The target is a pyridoxamine 5'-phosphate oxidase N-terminal domain-containing protein from Actinomycetes. Its site is a surface of beta strands and adjoining loops, mixing threonines, hydrophobic side chains and charged ones.

Target sequence: MTAPEELRAAKYVLLTTFRRDGSAVSTPVWILPAPGDELAIWTGEDTGKIKRIRRDNRVTLAPCTVRGRVLGETVEATARIGSREQTHWAARRILRKYGLIGLSVLAGSLLKNRRLGGVAVFLTL

The binder is a 115-residue nanobody, which starts as: QLQLVESGGGLVQAGGSMRLSCAASRNIINFMVGWHRQAPGKQRELVAKISGLNTNYADSVKGRFTISRDNTKNTVYLQMNSLKVEDTAVYYCAAFEFSKRKQYWGQGTQVTVSS

The predicted pose of the binder on its target:
């Protein structure tokens, strides 16, 4: 199985983003398949990873456990911030892929923010 | 352990060109390698990075700077054209090793652009 195939099949990936000074920050995130052979994540808006991606859109991905233990090859990707409509698409995909756990995460975001919070990030390998 | 050594810096007139080199102590084919810079009183910032055939540039240098590499020499280059006084900084080579998710830094080379 190729590294892109492993990523598309994974539940979690370790996303590495870079600070302005070049240091790396790694975070486990849920991964979603997206149209056009892209991948997508849904994550909280105003997080450090979103600020880092806006500054430097080259990132890396590796399949991992929920706690971040790497399970496969690390690959590079280009990240882009999705629109509000694309964020809603990602939220619907979370419900489809993750069921009740996905519902609880999205419901928590809605209650906390009085709207669907978060932002989609699309990843091209 | 990977060692990175920058060279090619110095004094250059505005509008001029300069090429920086970053020599690596071993093979860097599976690394993301880049150039960062730090001007006096400013935070270090990304200038350009390369991995495989993919390149990424800061907006302030697009069209003027080109990153490239020669894997047979374990060396990454930064060609800097149409230099501006604002490009004055210490330039650092950095490499990120995918397999270990570890970042390595060179000691830096000074680039000074005079008007």

Numbering runs sequentially along each chain and follows no antibody scheme. All structures and binding effects are computed estimates, untested by experiment. Each mutant changes the baseline, the best binder so far, in its recognition loops, CDR1 to CDR3. The starting design has no reliable modeled placement on the target, so its contacts are unknown.

Problem 1. How does a mutant with Met32Val in CDR1, Asn56Gln in CDR2 and Arg101Leu in CDR3 stack up against the baseline on predicted binding?

Solution. Behind it. Its placement is also uncertain, and none of the three changes can be singled out.

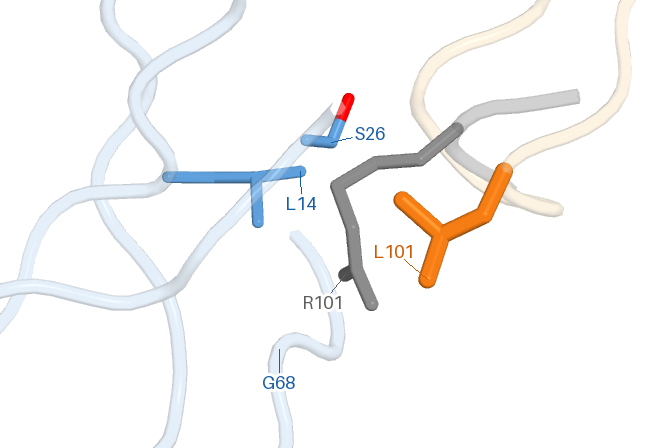
Arg101Leu, with the old binder overlaid on the new pose, shows the old side chain in gray, the new in orange and target Leu14, Ser26 and Gly68 in blue. Each close-up shows one of several predicted models, with close polar atoms joined by dashes; the discussion ignores those that don't recur across predictions.

Problem 2. Does Lys49Met, in CDR2, weaken or strengthen the binder's predicted grip?

Solution. It weakens it. Methionine keeps much of lysine's length without its charge, so the charge may matter, though no dependable contacts show this.

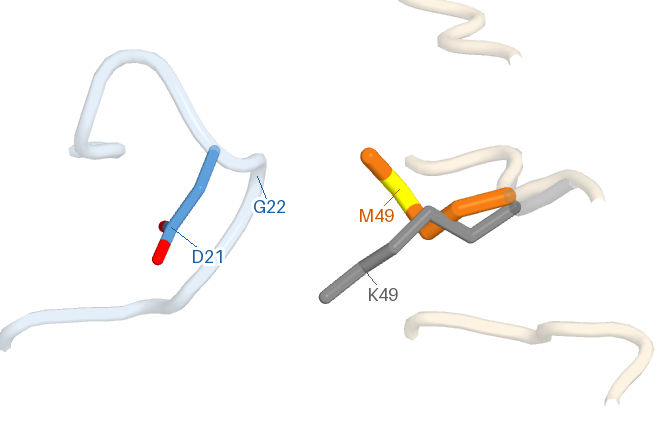
Lys49Met appears with target Asp21 and Gly22, the old binder overlaid on the new pose.

Problem 3. Is Arg101Val, in CDR3, likely to make the binder stickier?

Solution. No, it is predicted to be less sticky. A long, charged side chain becomes short and nonpolar, but the model is too uncertain to say which difference counts.

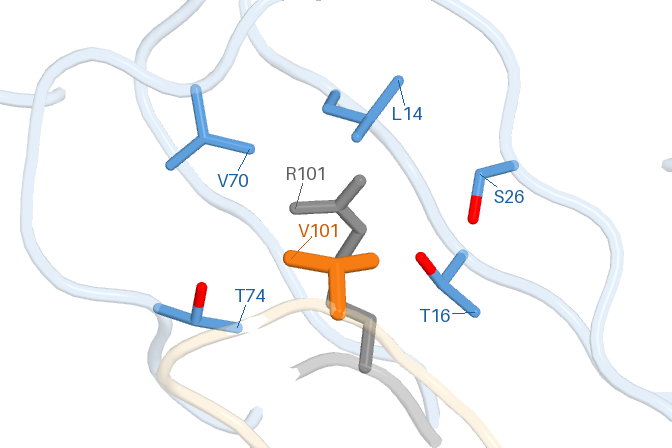
Arg101Val is shown with target Leu14, Val70 and Thr74.

Problem 4. Give a verdict on Phe96Leu, Phe98Ser and Gln103Asp, all in CDR3: tighter, looser or the same binding?

Solution. Looser, by prediction. Two aromatic rings go and a negative charge arrives, with no trustworthy structure to separate their effects.

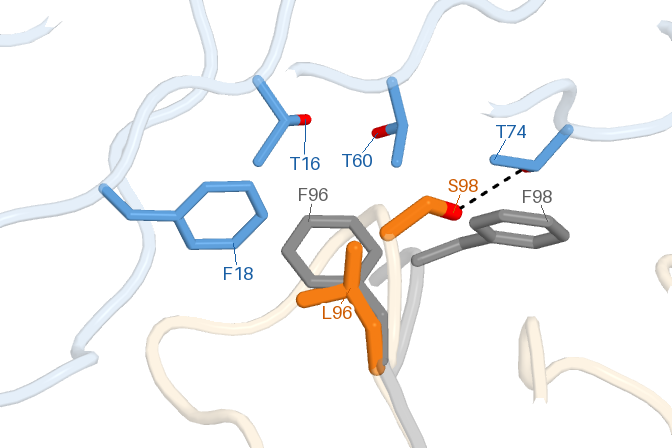
Phe98Ser and Phe96Leu appear with target Phe18, Thr60 and Thr74, the old binder overlaid on the new pose.

Problem 5. Would you expect Phe96Met, Phe98Pro and Arg101Trp to help CDR3 engage the target?

Solution. No, they are expected to hinder engagement. Proline could restrict the loop's shape, but that is conjecture while the placement is unresolved.

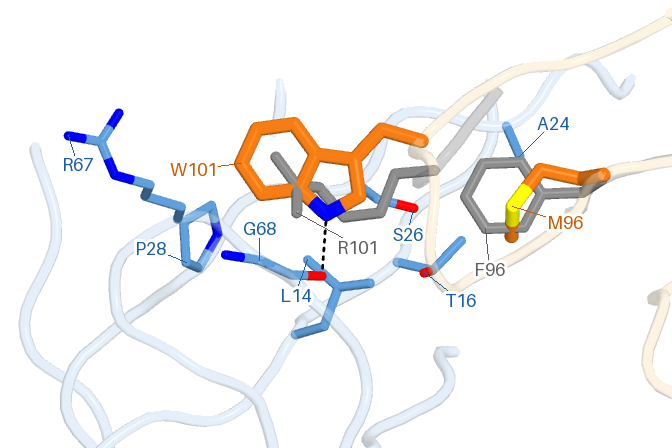
Arg101Trp and Phe96Met appear with target Leu14, Ala24 and Arg67, the old binder overlaid on the new pose.

Problem 6. Where does the CDR3 mutant Arg101Ile stand against the baseline on predicted binding?

Solution. Behind it. As with valine, a branched hydrocarbon seems a poor substitute for this arginine, though no contacts explain why.

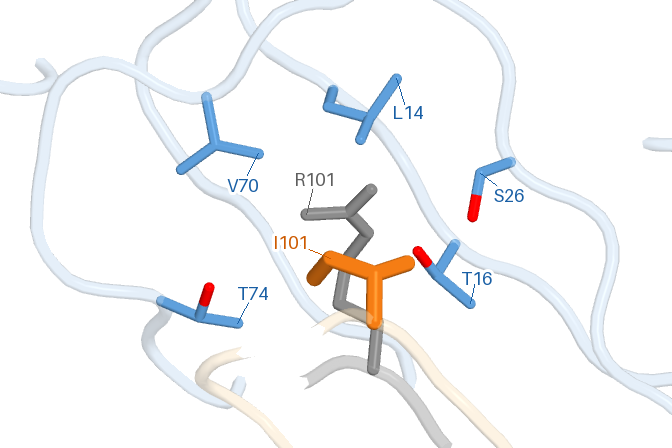
Arg101Ile is shown with target Leu14, Val70 and Thr74.

Problem 7. Do Asn54Gly and Asn56Tyr in CDR2, with Arg101Pro in CDR3, weaken or strengthen the modeled grip?

Solution. They weaken it. Glycine frees a backbone and proline constrains one, but without a settled pose the cause stays open.

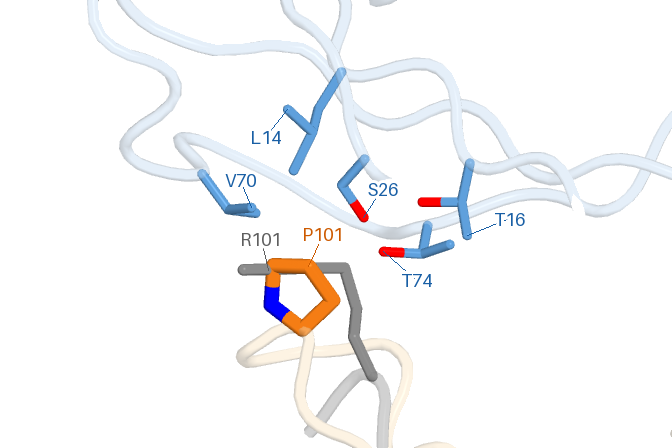
Arg101Pro is shown with target Leu14, Val70 and Thr74.

Problem 8. Is Phe96Ile, in CDR3, likely to make the binder stickier?

Solution. No, the prediction is less sticky. Contacts remain unknown, but this lone change hints that a flat ring suits the position better than a branched chain.

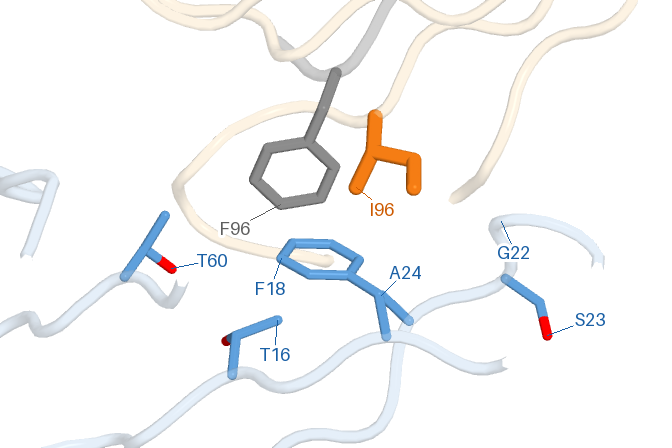
Phe96Ile is shown with target Thr16, Phe18 and Ala24.

Problem 9. What is the verdict on Phe96Met, at the same position: tighter, looser or the same?

Solution. Looser in the model, again with no clear placement. A flexible hydrophobic chain also falls short of the ring, suggesting that greasiness alone is insufficient.

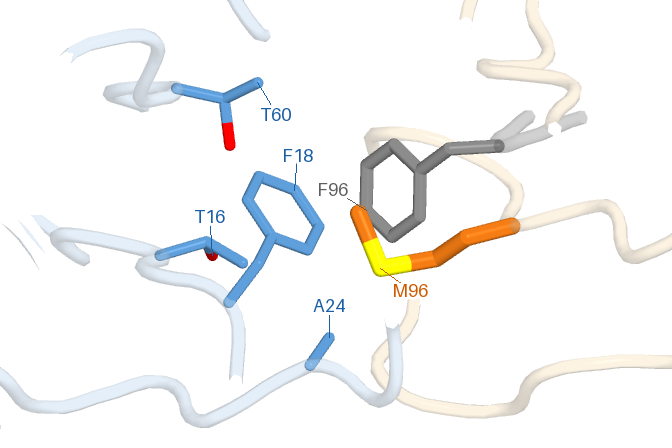
Phe96Met is shown with target Thr16, Phe18 and Ala24.

Problem 10. Would you expect Lys49Val and Asn56Val in CDR2, with Gln103Met in CDR3, to help engagement?

Solution. No, they are predicted to hinder it, and the starting design remains the baseline. Three polar side chains disappear together, and no reliable contacts reveal which matters.

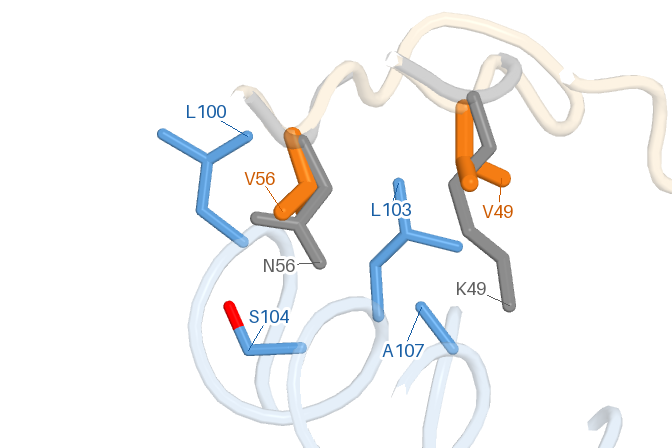
Asn56Val and Lys49Val appear with target Leu100, Leu103 and Ser104, the old binder overlaid on the new pose.

Problem 11. How does Phe96Tyr, in CDR3, stack up against the baseline on predicted binding?

Solution. Ahead of it, and this mutant becomes the baseline. The binder now has a credible pose, with Tyr96 resting against target Phe18 and Ala24. Tyrosine keeps a ring suited to that hydrophobic patch. No hydrogen bond is seen for its hydroxyl, so the contacts do not explain its advantage over phenylalanine.

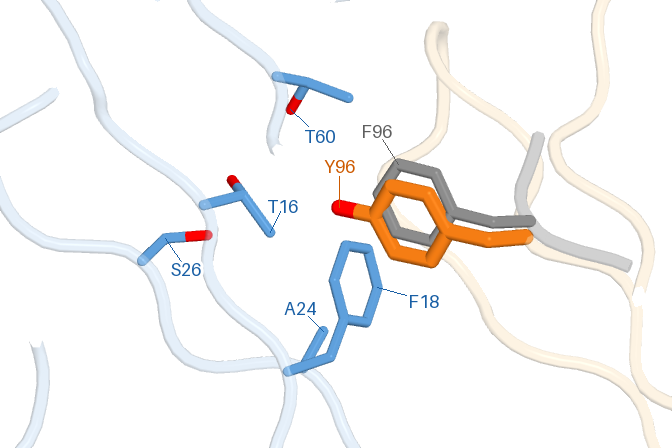
Phe96Tyr is shown with target Thr16, Phe18 and Ala24.

Problem 12. In CDR3, Phe98 lies against target Thr60, Thr74 and Glu76. Does Phe98Ile weaken or strengthen the predicted grip?

Solution. It strengthens it greatly, and the change is carried forward. Ile98 keeps those neighbors and adds target Val75, while binder Arg101 gains contact with target Thr74. A smaller, branched side chain probably fits more closely against these strands, letting the loop settle.

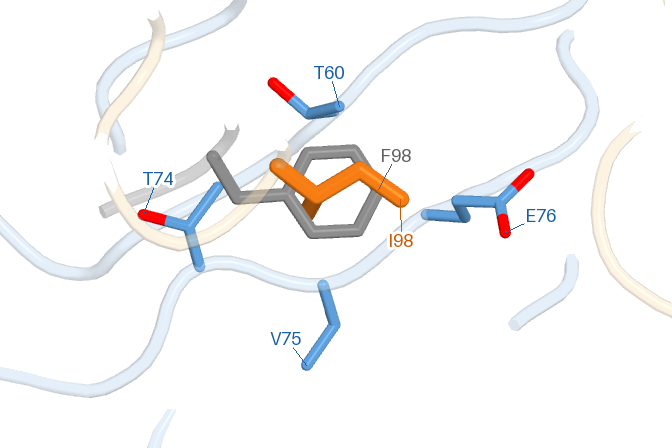
Phe98Ile is shown with target Thr60, Thr74, Val75 and Glu76.

Problem 13. Binder Tyr96 touches target Phe18 and Ala24. Is Tyr96Thr likely to make the binder stickier?

Solution. No, it is predicted to be far less sticky, and the pose becomes uncertain. Threonine is probably too small to cover the patch. With the isoleucine and methionine results, this points to a preference for an aromatic ring.

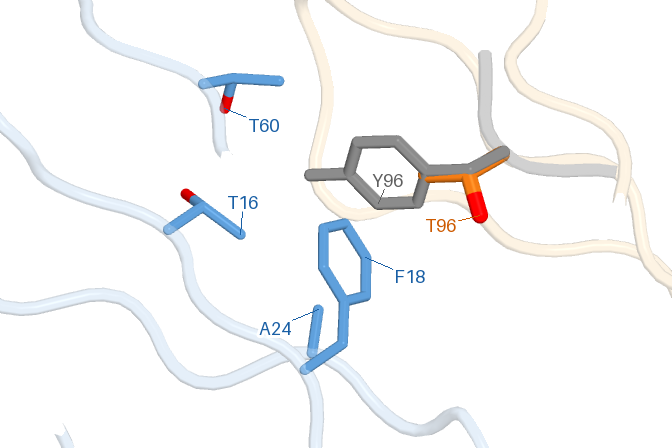
Tyr96Thr appears with target Phe18 and Ala24, the mutant overlaid on the baseline pose.

Problem 14. In CDR2, Ser51 hydrogen-bonds to target Glu76. In CDR3, Arg101 touches target Leu14 and Thr74, and Gln103 hydrogen-bonds to the backbone of target Gly22. Give a verdict on Ser51Tyr, Arg101Ile and Gln103His: tighter, looser or the same?

Solution. Far looser by prediction, with no dependable placement. Tyrosine may crowd the serine's space, histidine may miss the backbone bond, and isoleucine lacks arginine's reach. Arg101Ile is unfavorable alone in the starting design, but its share here is unknown.

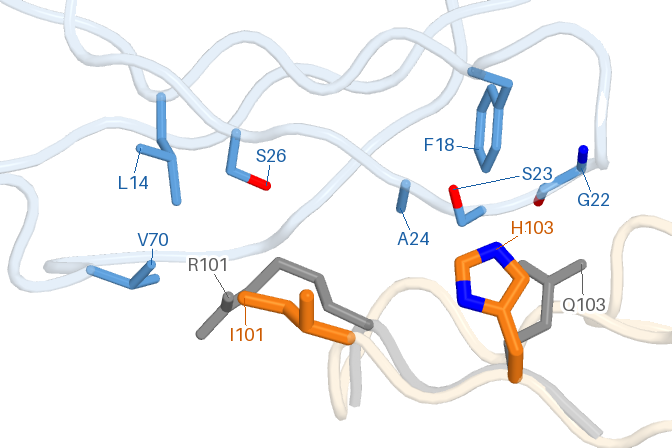
Arg101Ile and Gln103His appear with target Leu14, Gly22 and Val70, the mutant overlaid on the baseline pose.

Problem 15. In CDR2, Asn56 hydrogen-bonds to target Asp56. In CDR3, Tyr96 meets target Phe18 and Ala24, and Ile98 meets target Thr60 and Thr74 through Glu76. Would you expect Asn56Arg, Tyr96Leu and Ile98His to help engagement?

Solution. No, they are expected to hinder it severely, and the model no longer places the binder reliably. Losing the ring at 96 and the compact hydrocarbon at 98 may outweigh any attraction between arginine and the target's aspartate, though the effects cannot be separated.

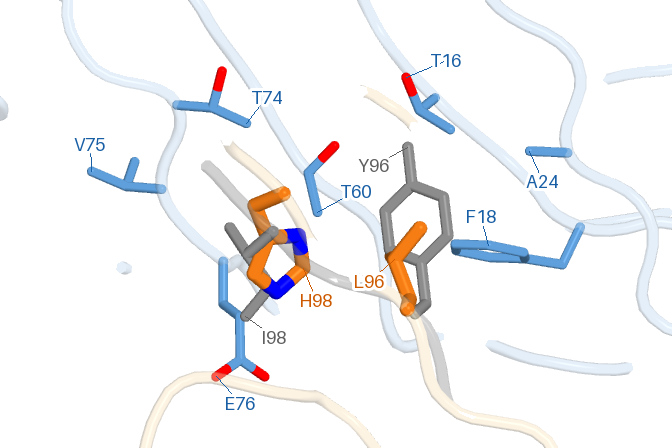
Ile98His and Tyr96Leu appear with target Phe18, Thr60 and Val75, the mutant overlaid on the baseline pose.

Problem 16. In CDR2, Asn54 touches target Arg58 and Asn56 bonds to target Asp56, while in CDR3 Ile98 covers target Thr60 and Thr74 through Glu76. How does a mutant with Asn54Gly, Asn56Leu and Ile98Val compare with the baseline on predicted binding?

Solution. It comes out ahead, and all three changes enter the baseline. The Gly54 backbone hydrogen-bonds to target Arg58, Leu56 lies against target Asp56 and Arg58, and Val98 keeps isoleucine's partners except target Glu76. Binder Lys49 now reaches target Arg58 and binder Leu53 meets target Glu76 and Ala77, while binder Met32 loses target Thr60.

Glycine may let CDR2 settle around the target's arginine while leucine covers its hydrocarbon stem. The credit belongs to the set, especially as Asn54Gly also occurs in the unfavorable mutant of Problem 7.

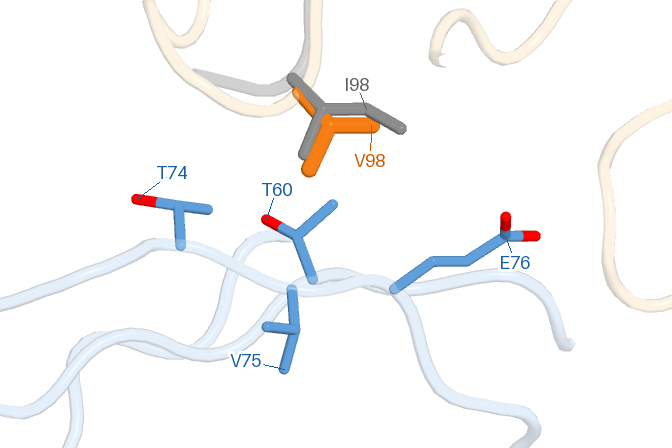
Ile98Val is shown with target Thr60, Thr74, Val75 and Glu76.

Problem 17. Binder Tyr96 now contacts target Phe18. Does Tyr96Phe weaken or strengthen the modeled grip?

Solution. Neither: it is essentially unchanged, and tyrosine stays. Phe96 still meets target Phe18. Binder Arg101 gains target Leu14, while framework Leu46 loses its backbone hydrogen bond with target Arg20. The ring seems sufficient here, so the hydroxyl's earlier benefit apparently depends on the surrounding sequence.

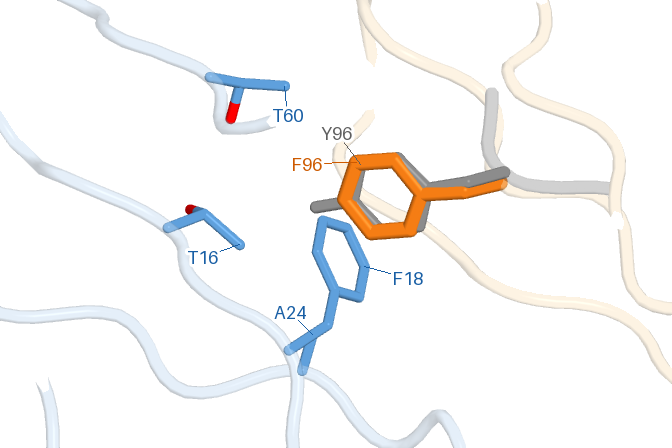
Tyr96Phe is shown with target Thr16, Phe18 and Ala24.

Problem 18. In CDR2, Thr55 hydrogen-bonds through its backbone to target Arg58. Is Thr55Asp likely to make the binder stickier?

Solution. No, predicted binding is about the same, and threonine stays. Asp55 keeps the bond but forms no salt bridge with the arginine. A contact made by the backbone plausibly depends little on the side chain.

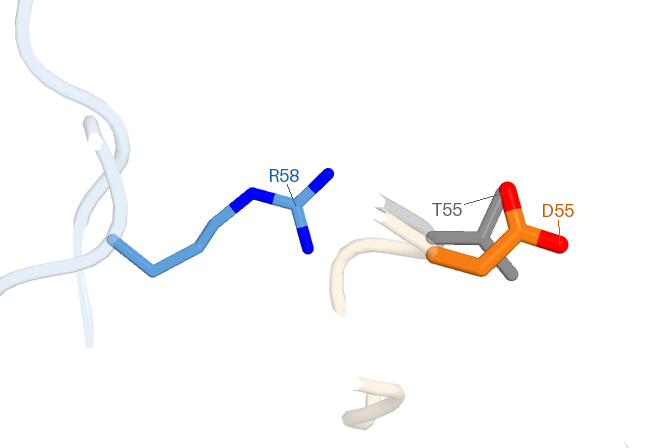
Thr55Asp is shown with target Arg58.

The best design is the mutant of Problem 16. It differs from the start by Asn54Gly, Asn56Leu, Phe96Tyr and Phe98Val, and has far better predicted binding and a confidently modeled interface.

Final sequence: QLQLVESGGGLVQAGGSMRLSCAASRNIINFMVGWHRQAPGKQRELVAKISGLGTLYADSVKGRFTISRDNTKNTVYLQMNSLKVEDTAVYYCAAYEVSKRKQYWGQGTQVTVSS

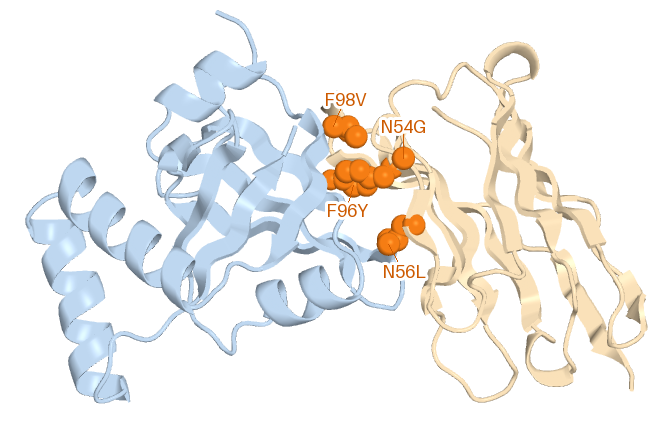
The final complex shows the target in pale blue and the binder in pale orange, with side chains that differ from the start as orange spheres.

Against this target, the predictions favor a CDR3 with an aromatic ring at 96, facing target Phe18, and a compact, branched hydrophobic residue at 98, facing target Thr60, Thr74 and Val75. They favor keeping binder Arg101, which lies along target Val70 and Thr74.

In CDR2, the favored combination is Gly54 and Leu56, tested together with Val98. The backbone at 54 and 55 bonds to target Arg58, and 55 accepts threonine or aspartate. Binder Lys49 forms a salt bridge with target Asp56, and binder Ser51 bonds to target Glu76. Binder Met32 also meets target Phe18, while binder Gln103 and framework residues hold target Arg20 through Gly22, though these last contacts are not tested individually.

The predictions discourage nonaromatic residues at 96, bulky phenylalanine at 98, and nonpolar replacements for the binder's Lys49 or Arg101.